User: What is the target?

Model: It is a bleomycin resistance protein from Ferrovibrio sp., and the binder is a 72-residue minibinder. Every structure and binding effect here is computed, not measured.

User: These are the sequences.

Target: MSLLHAIPILPCRNLDRTQDFFAALGFALRGRYPDYLILSRNGQELHFALSETPEYTFDVAANCAGAYLRVADADALHAAWIGQTRLWQQDARIAGSVENKPWGQREFHFLDPDRNLFRIGQAITP

Starting binder: SSVNASGKSPAELIEEAREFMRRGDEAFRAGRYRLAGAYYQNALKDALLASSDEEYKAVVKKEEELWEEMNR

Folding the sequences together gives this model.
Amino acid sequence: MSLLHAIPILPCRNLDRTQDFFAALGFALRGRYPDYLILSRNGQELHFALSETPEYTFDVAANCAGAYLRVADADALHAAWIGQTRLWQQDARIAGSVENKPWGQREFHFLDPDRNLFRIGQAITP
Amino acid sequence: SSVNASGKSPAELIEEAREFMRRGDEAFRAGRYRLAGAYYQNALKDALLASSDEEYKAVVKKEEELWEEMNR
């Protein structure tokens, strides 16, 4: 028996804001429900669960959630994404550079609007 | 605005990142590697929020050193 996919499920405070943010990163809407969002790019999915209500304020500063995304070309994604300067404000940020790591990956980080930490990595080995 | 959603200036975030790095270094010296990693991740997020490539690279280097020690 084999697994097919492992899909991150991440908190968000506002489904519209998250949908728009990730659309700018090339993720298309796959499904939307009152408290849940399914986005995809190239057949890879990210899910978001609404974690804030009128009665509960999500503590974004304490958010420890995140995901590692393996990609074909980290430099191309970084160049395309950092150039969208309107995205990188409020809680959202992107690292200024892509760097080789001793664990065999060329990586950069970004924070989405809810401070979910994304690590983007491309295998260095040919 | 010039401050992030936390209400902290970039300078305040850099100082907070440095404090998290100091706590991470203490945990690292004590052999508490999961705790060190947690402190370095907090420092990394503060460096990103501060938009400081200098601090970001400093924290990433700490994470690399931790990884090397954990994989000896």
């Amino acid at each position: 028996m084999s697994l097919l996919h492992a899909i991150p499920i991440l908190p968000c405070r506002n489904l519209d804001r998250t949908q728009d943010f990730f659309a700018a990163l090339g993720f298309a809407l796959r499904g939307r429900y009152p408290d849940y969002l399914i986005l995809s790019r190239n057949g890879q999915e990210l899910h978001f669960a609404l974690s804030e209500t009128p009665e509960y304020t999500f503590d974004v500063a304490a958010n420890c959630a995140g995901a590692y995304l393996r990609v074909a070309d980290a430099d191309a994604l970084h160049a395309a994404w950092i150039g969208q300067t309107r995205l990188w404000q409020q809680d959202a940020r992107i690292a200024g550079s892509v760097e080789n790591k001793p664990w065999g990956q060329r990586e950069f980080h970004f924070l989405d609007p809810d401070r979910n930490l994304f690590r983007i990595g491309q295998a260095i080995t040919p | 605005s010039s401050v992030n959603a936390s209400g902290k200036s970039p300078a305040e975030l850099i100082e907070e990142a440095r404090e998290f790095m100091r706590r991470g270094d203490e945990a690292f010296r004590a052999g508490r590697y999961r705790l060190a990693g947690a402190y370095y991740q907090n420092a990394l997020k503060d460096a990103l929020l501060a938009s400081s490539d200098e601090e970001y690279k400093a924290v990433v280097k700490k994470e690399e050193e931790l990884w090397e020690e954990m994989n000896r």

What is the site like?

Model: Binder helices 2 and 3 lie against target strands carrying H109, L111 and L117 and the charged E99, K101, R115 and R119. Target loops add N63, C64, the stretch from D91 to S97, P102 and W103. The starting binder is our first reference, and each mutant is built on the reference and compared with it.

User: In binder helix 3, D53 hydrogen-bonds to the backbone of target G96. Does D53T improve or worsen binding?

Model: Neither; the prediction looks neutral, so the reference stays. Threonine only grazes G96, which suggests that this bond contributes little in the starting design.

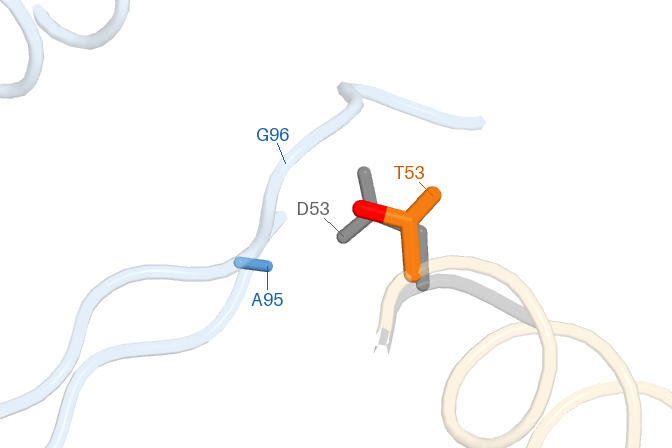
D53T beside target A95 and G96, with the old side chain gray, the new one orange and target residues blue. Only one of the repeated predictions is pictured each time, with dashes for its possible hydrogen bonds; a bond that most other predictions lack is treated as absent in the text.

User: Binder Q41 in helix 2 rests on target L117, loop residue S51 hydrogen-bonds to target R93, and E63 in helix 3 pairs with target R119. What does Q41L+S51Q+E63Y do to affinity?

Model: It sharply reduces predicted affinity. Q51 bonds to the target's W88 backbone and lies against R93, but L41 hardly reaches L117 and Y63 only brushes target W103. Losing the salt bridge may matter, though the three mutations can't be separated.

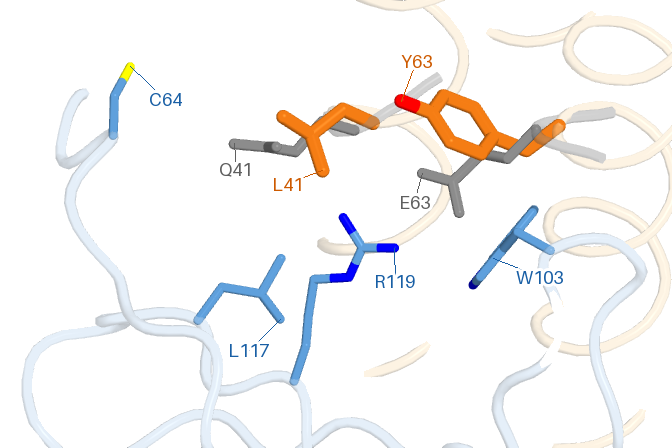
Q41L and E63Y with target C64, W103, L117 and R119.

User: L48, in binder helix 2, sits against target A95 and L111. Does L48I impair binding?

Model: Yes, modelled binding is impaired. Isoleucine keeps L111 but trades A95 for target R93 and H109. It is as hydrophobic as leucine, so its branching near the backbone probably fits less well.

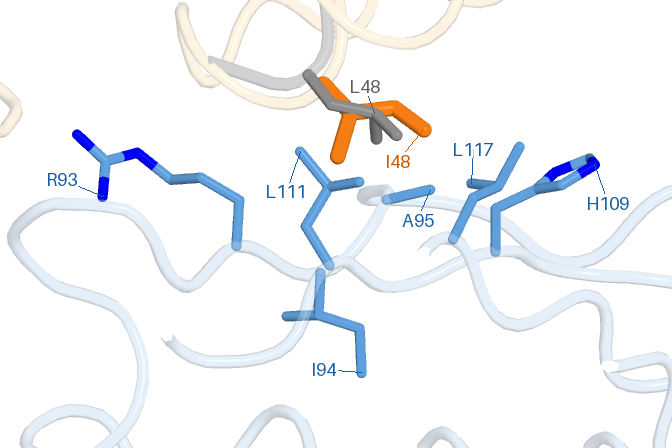
L48I among target R93, I94, A95, H109, L111 and L117.

User: In helix 2, binder K45 bonds to the backbones of target N63 and R115, while L49 touches target D91, L111 and R115. Binder E63 pairs with R119. Does K45E+L49I+E63V improve or worsen binding?

Model: It is predicted to worsen it greatly. E45 forms a salt bridge with R115 but loses both backbone bonds, I49 loses D91, and V63 gives up R119. The new charge pair apparently cannot cover those losses.

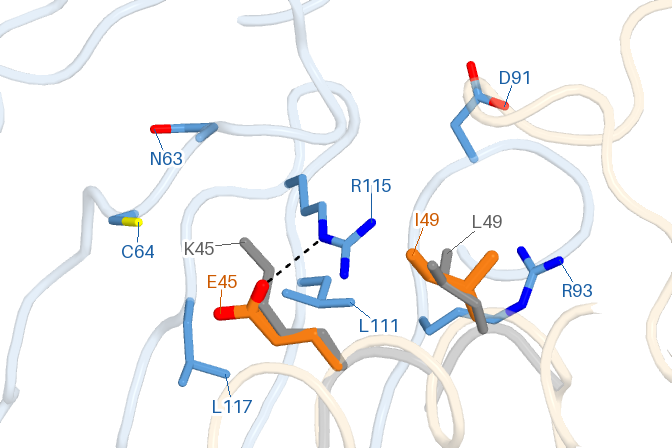
L49I and K45E with target N63, C64, D91, R93, L111, R115 and L117.

User: Binder K8, in a loop, and V59, in helix 3, have no steady target contact, while D53 bonds to target G96. What does K8I+D53E+V59A do to affinity?

Model: It raises predicted affinity, and this mutant becomes the reference. E53 keeps the G96 bond, I8 and A59 stay clear of the target, and binder Q41 gains a hydrogen bond to target R119. Glutamate's reach may help, but no single mutation can take the credit.

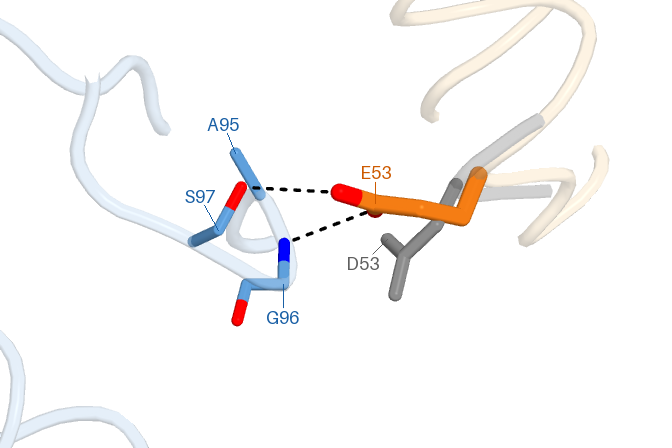
D53E beside target A95, G96 and S97.

User: Binder K45 bonds to the target backbone at N63 and R115, S51 to target R93, and E53 to target G96. Does K45R+S51N+E53D impair binding?

Model: Yes, in the prediction it does. R45 adds backbone bonds to target C64 and A65, but N51 merely rests on R93 and D53 has no steady contact. Extra bonds in one place may not repay losses in two others.

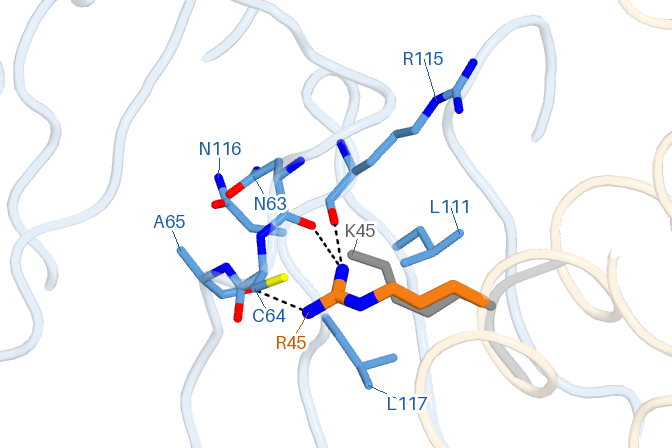
K45R with target N63, C64, A65, L111, R115, N116 and L117.

User: Y56, in binder helix 3, lies on target A95 and H109 and hydrogen-bonds to the latter. Does Y56W improve or worsen binding?

Model: Neither; it computes as about neutral, and the reference stays. Tryptophan keeps those contacts and reaches target E99, while binder L44 loses H109. There seems to be room for a larger ring, but no reward.

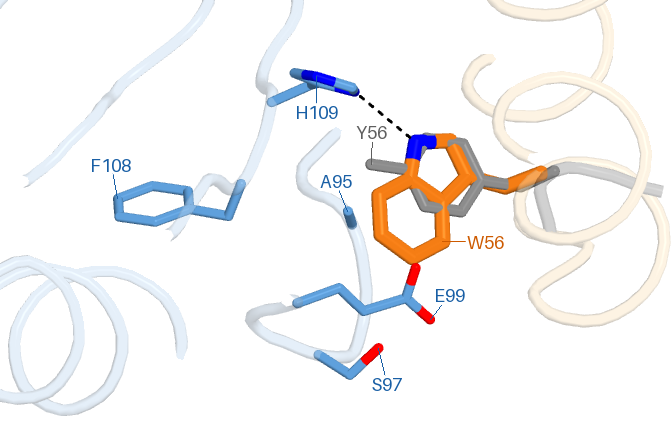
Y56W with target A95, S97, E99, F108 and H109.

User: Along helix 3, binder K57 grazes target S97 and E99, and E63 pairs with target R119. Binder E64 pairs with target K101 and rests on P102 and W103. What does K57E+E63L+E64N do to affinity?

Model: It reduces expected affinity. Both salt bridges vanish, N64 keeps only P102, and E57 puts a negative charge near E99. Poorer charge matching is the likely cause.

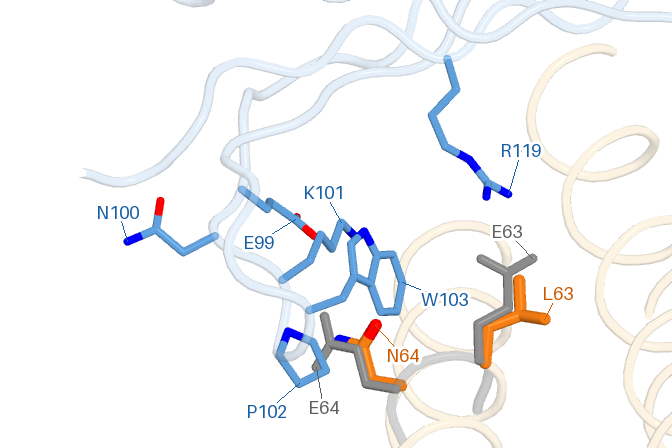
E64N and E63L with target E99, N100, K101, P102, W103 and R119.

User: Binder Y56 both packs against target H109 and hydrogen-bonds to it. Does Y56F impair binding?

Model: No; predicted binding is left intact, and the reference is unchanged. Phenylalanine loses the bond but still covers target A95 and H109, so the ring probably matters more than the hydroxyl.

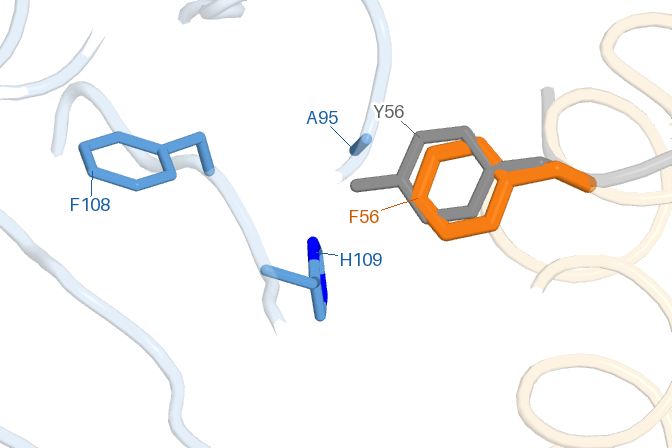
Y56F with target A95, F108 and H109.

User: Binder Q41 contacts target L117 and R119, Y56 covers target A95 and H109, and E64 pairs with target K101. Does Q41R+Y56R+E64L improve or worsen binding?

Model: It worsens modelled binding severely, and the binder shifts. R41 now touches target C64, while R56 and L64 have no steady contact. Removing the ring and a salt bridge together plausibly unseats helix 3.

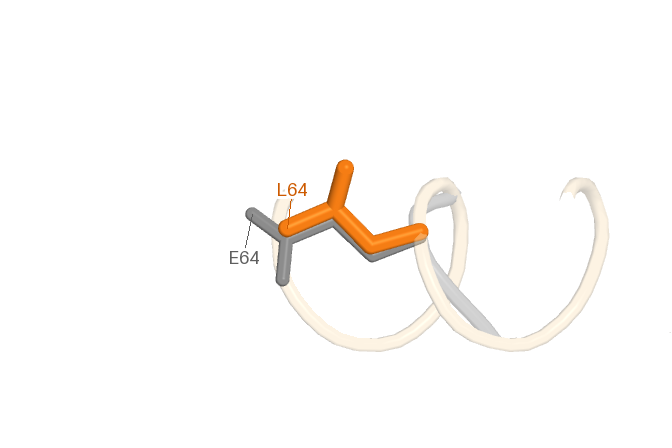
E64L, with the old binder laid onto the new pose and no target residue close enough to draw.

User: Binder L48 and Y56 meet at target A95, and E64 pairs with target K101. What does L48K+Y56F+E64K do to affinity?

Model: Computed affinity falls steeply, and the binder sits differently. K48 lies on target H109, near the like-charged R119, and F56 and K64 lose steady contact. Y56F alone is neutral, which points to the lysines: one replaces a hydrophobic contact, the other reverses a paired charge.

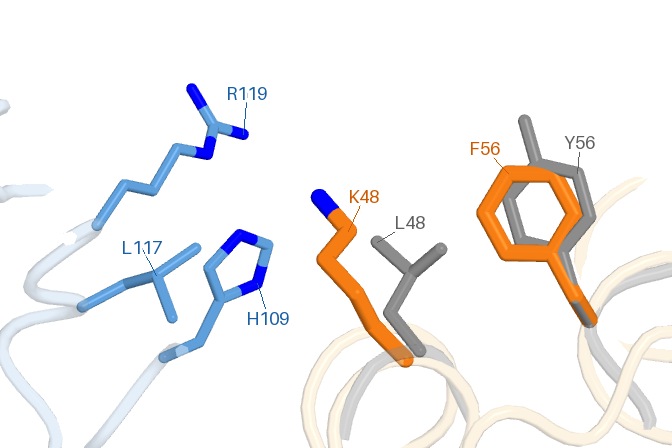
L48K and Y56F with target H109, L117 and R119, the old binder laid onto the new pose.

User: Binder L48 packs against target A95 and L111 and makes a backbone bond to R93. Does L48W impair binding?

Model: Yes, it is predicted to impair it badly. Tryptophan touches more of the target, adding I94, H109 and F110, but binder L44 loses H109, Y56 loses A95, and E53 loses its G96 bond. The bulky ring probably crowds its neighbors out of place.

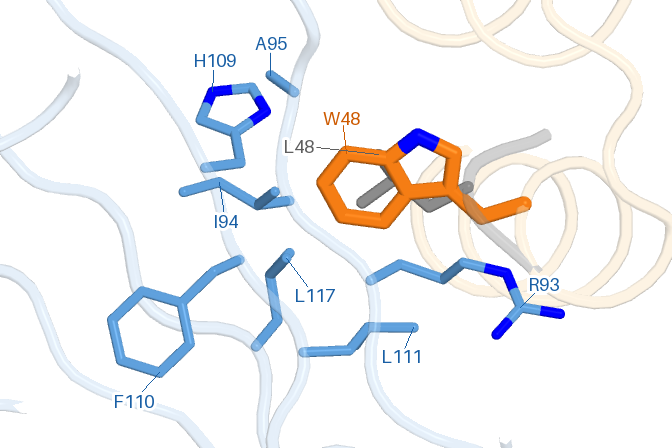
L48W among target R93, I94, A95, H109, F110, L111 and L117.

User: Binder L49 touches target D91, L111 and R115, with a backbone bond to R93. Does L49I improve or worsen binding?

Model: Neither; it looks neutral in the model, so the reference stays. Isoleucine keeps all those contacts, although binder S51 and E53 lose hydrogen bonds. This suggests that the earlier K45E+L49I+E63V loss comes mainly from its other mutations.

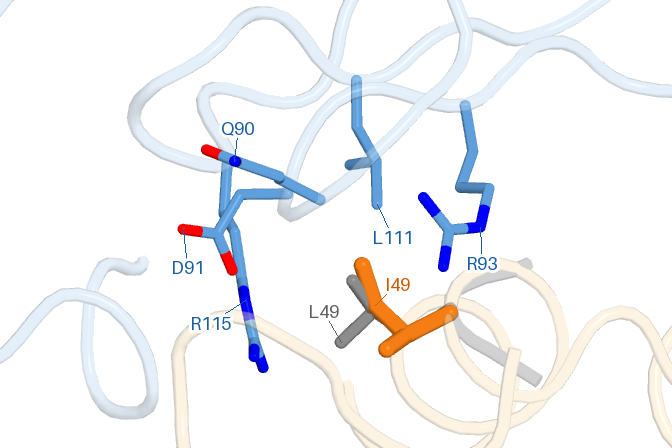
L49I with target Q90, D91, R93, L111 and R115.

User: Binder K45 bonds to the target's N63 and R115 backbones, K57 skims target E99, and E64 pairs with target K101. What does K45D+K57L+E64L do to affinity?

Model: It greatly reduces predicted affinity and changes the pose. D45 only brushes target L111, R115 and L117, and neither leucine finds a steady contact. Aspartate cannot donate lysine's hydrogen bonds, so both helices probably lose a polar anchor.

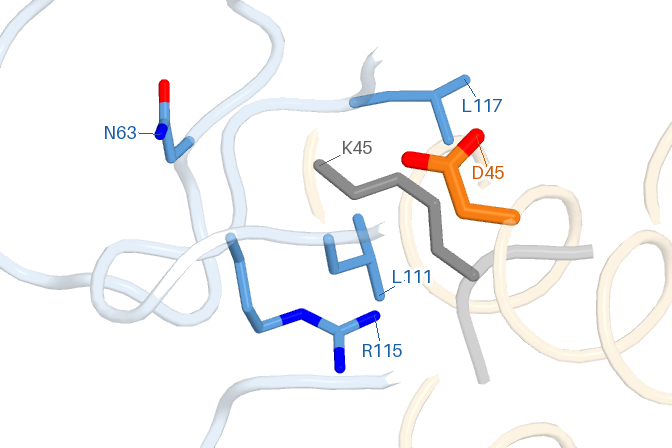
K45D with target N63, L111, R115 and L117.

User: V60, in binder helix 3, makes only glancing contact with target E99, K101 and H109. Does V60Q impair binding?

Model: No, it improves predicted binding and becomes the reference. Glutamine hydrogen-bonds to K101 and packs against H109, and binder Y56 gains a bond to the H109 backbone. A longer, polar side chain seems to span a gap that valine leaves.

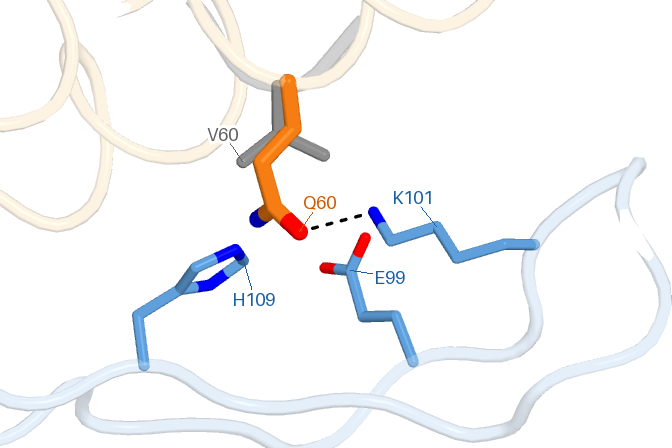
V60Q with target E99, K101 and H109.

User: N42, in binder helix 2, has no steady target contact. Does N42Q improve or worsen binding?

Model: Neither; the prediction is about the same, so it is not kept. Glutamine just grazes target C64, probably too lightly to matter.

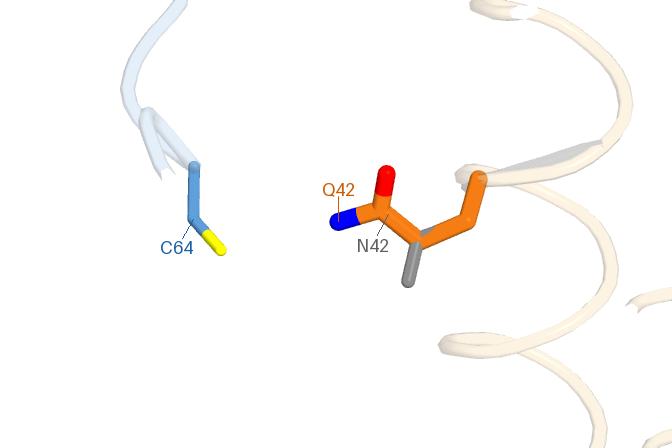
N42Q beside target C64.

User: Which design comes out best overall?

Model: The one carrying K8I+D53E+V59A+V60Q. It is predicted to bind far better than the start, with a confidently modelled interface.

Final binder: SSVNASGISPAELIEEAREFMRRGDEAFRAGRYRLAGAYYQNALKDALLASSEEEYKAAQKKEEELWEEMNR

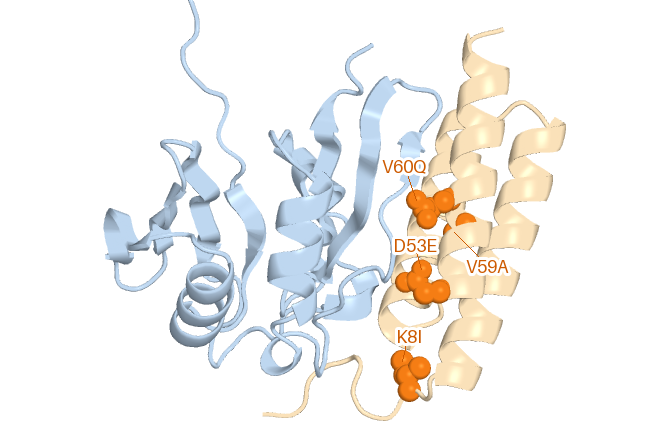
The final complex, with the target pale blue, the binder pale orange and side chains that differ from the start as orange spheres.

User: So what does this target want from a binder?

Model: The predictions favor a closely fitted hydrophobic center. That means binder leucine at 48 against target A95 and L111, leucine or isoleucine at 49, and an aromatic ring at 56 over target H109. Binder L44 and W67 also pack against the target, though neither is mutated here.

Around that center they favor polar side chains with enough reach. Glutamine at 60, bonding to target K101, is the one gain isolated to a single mutation. The support for binder K45 at the target backbone, E53 by target G96, and E63 and E64 opposite target R119 and K101 comes from combined mutations, so it is less certain.

They disfavor isoleucine or tryptophan at 48, and mutants that put an acid at 45 or remove the acids at 63 and 64. Extra contacts bring no predicted gain when they displace those of their neighbors.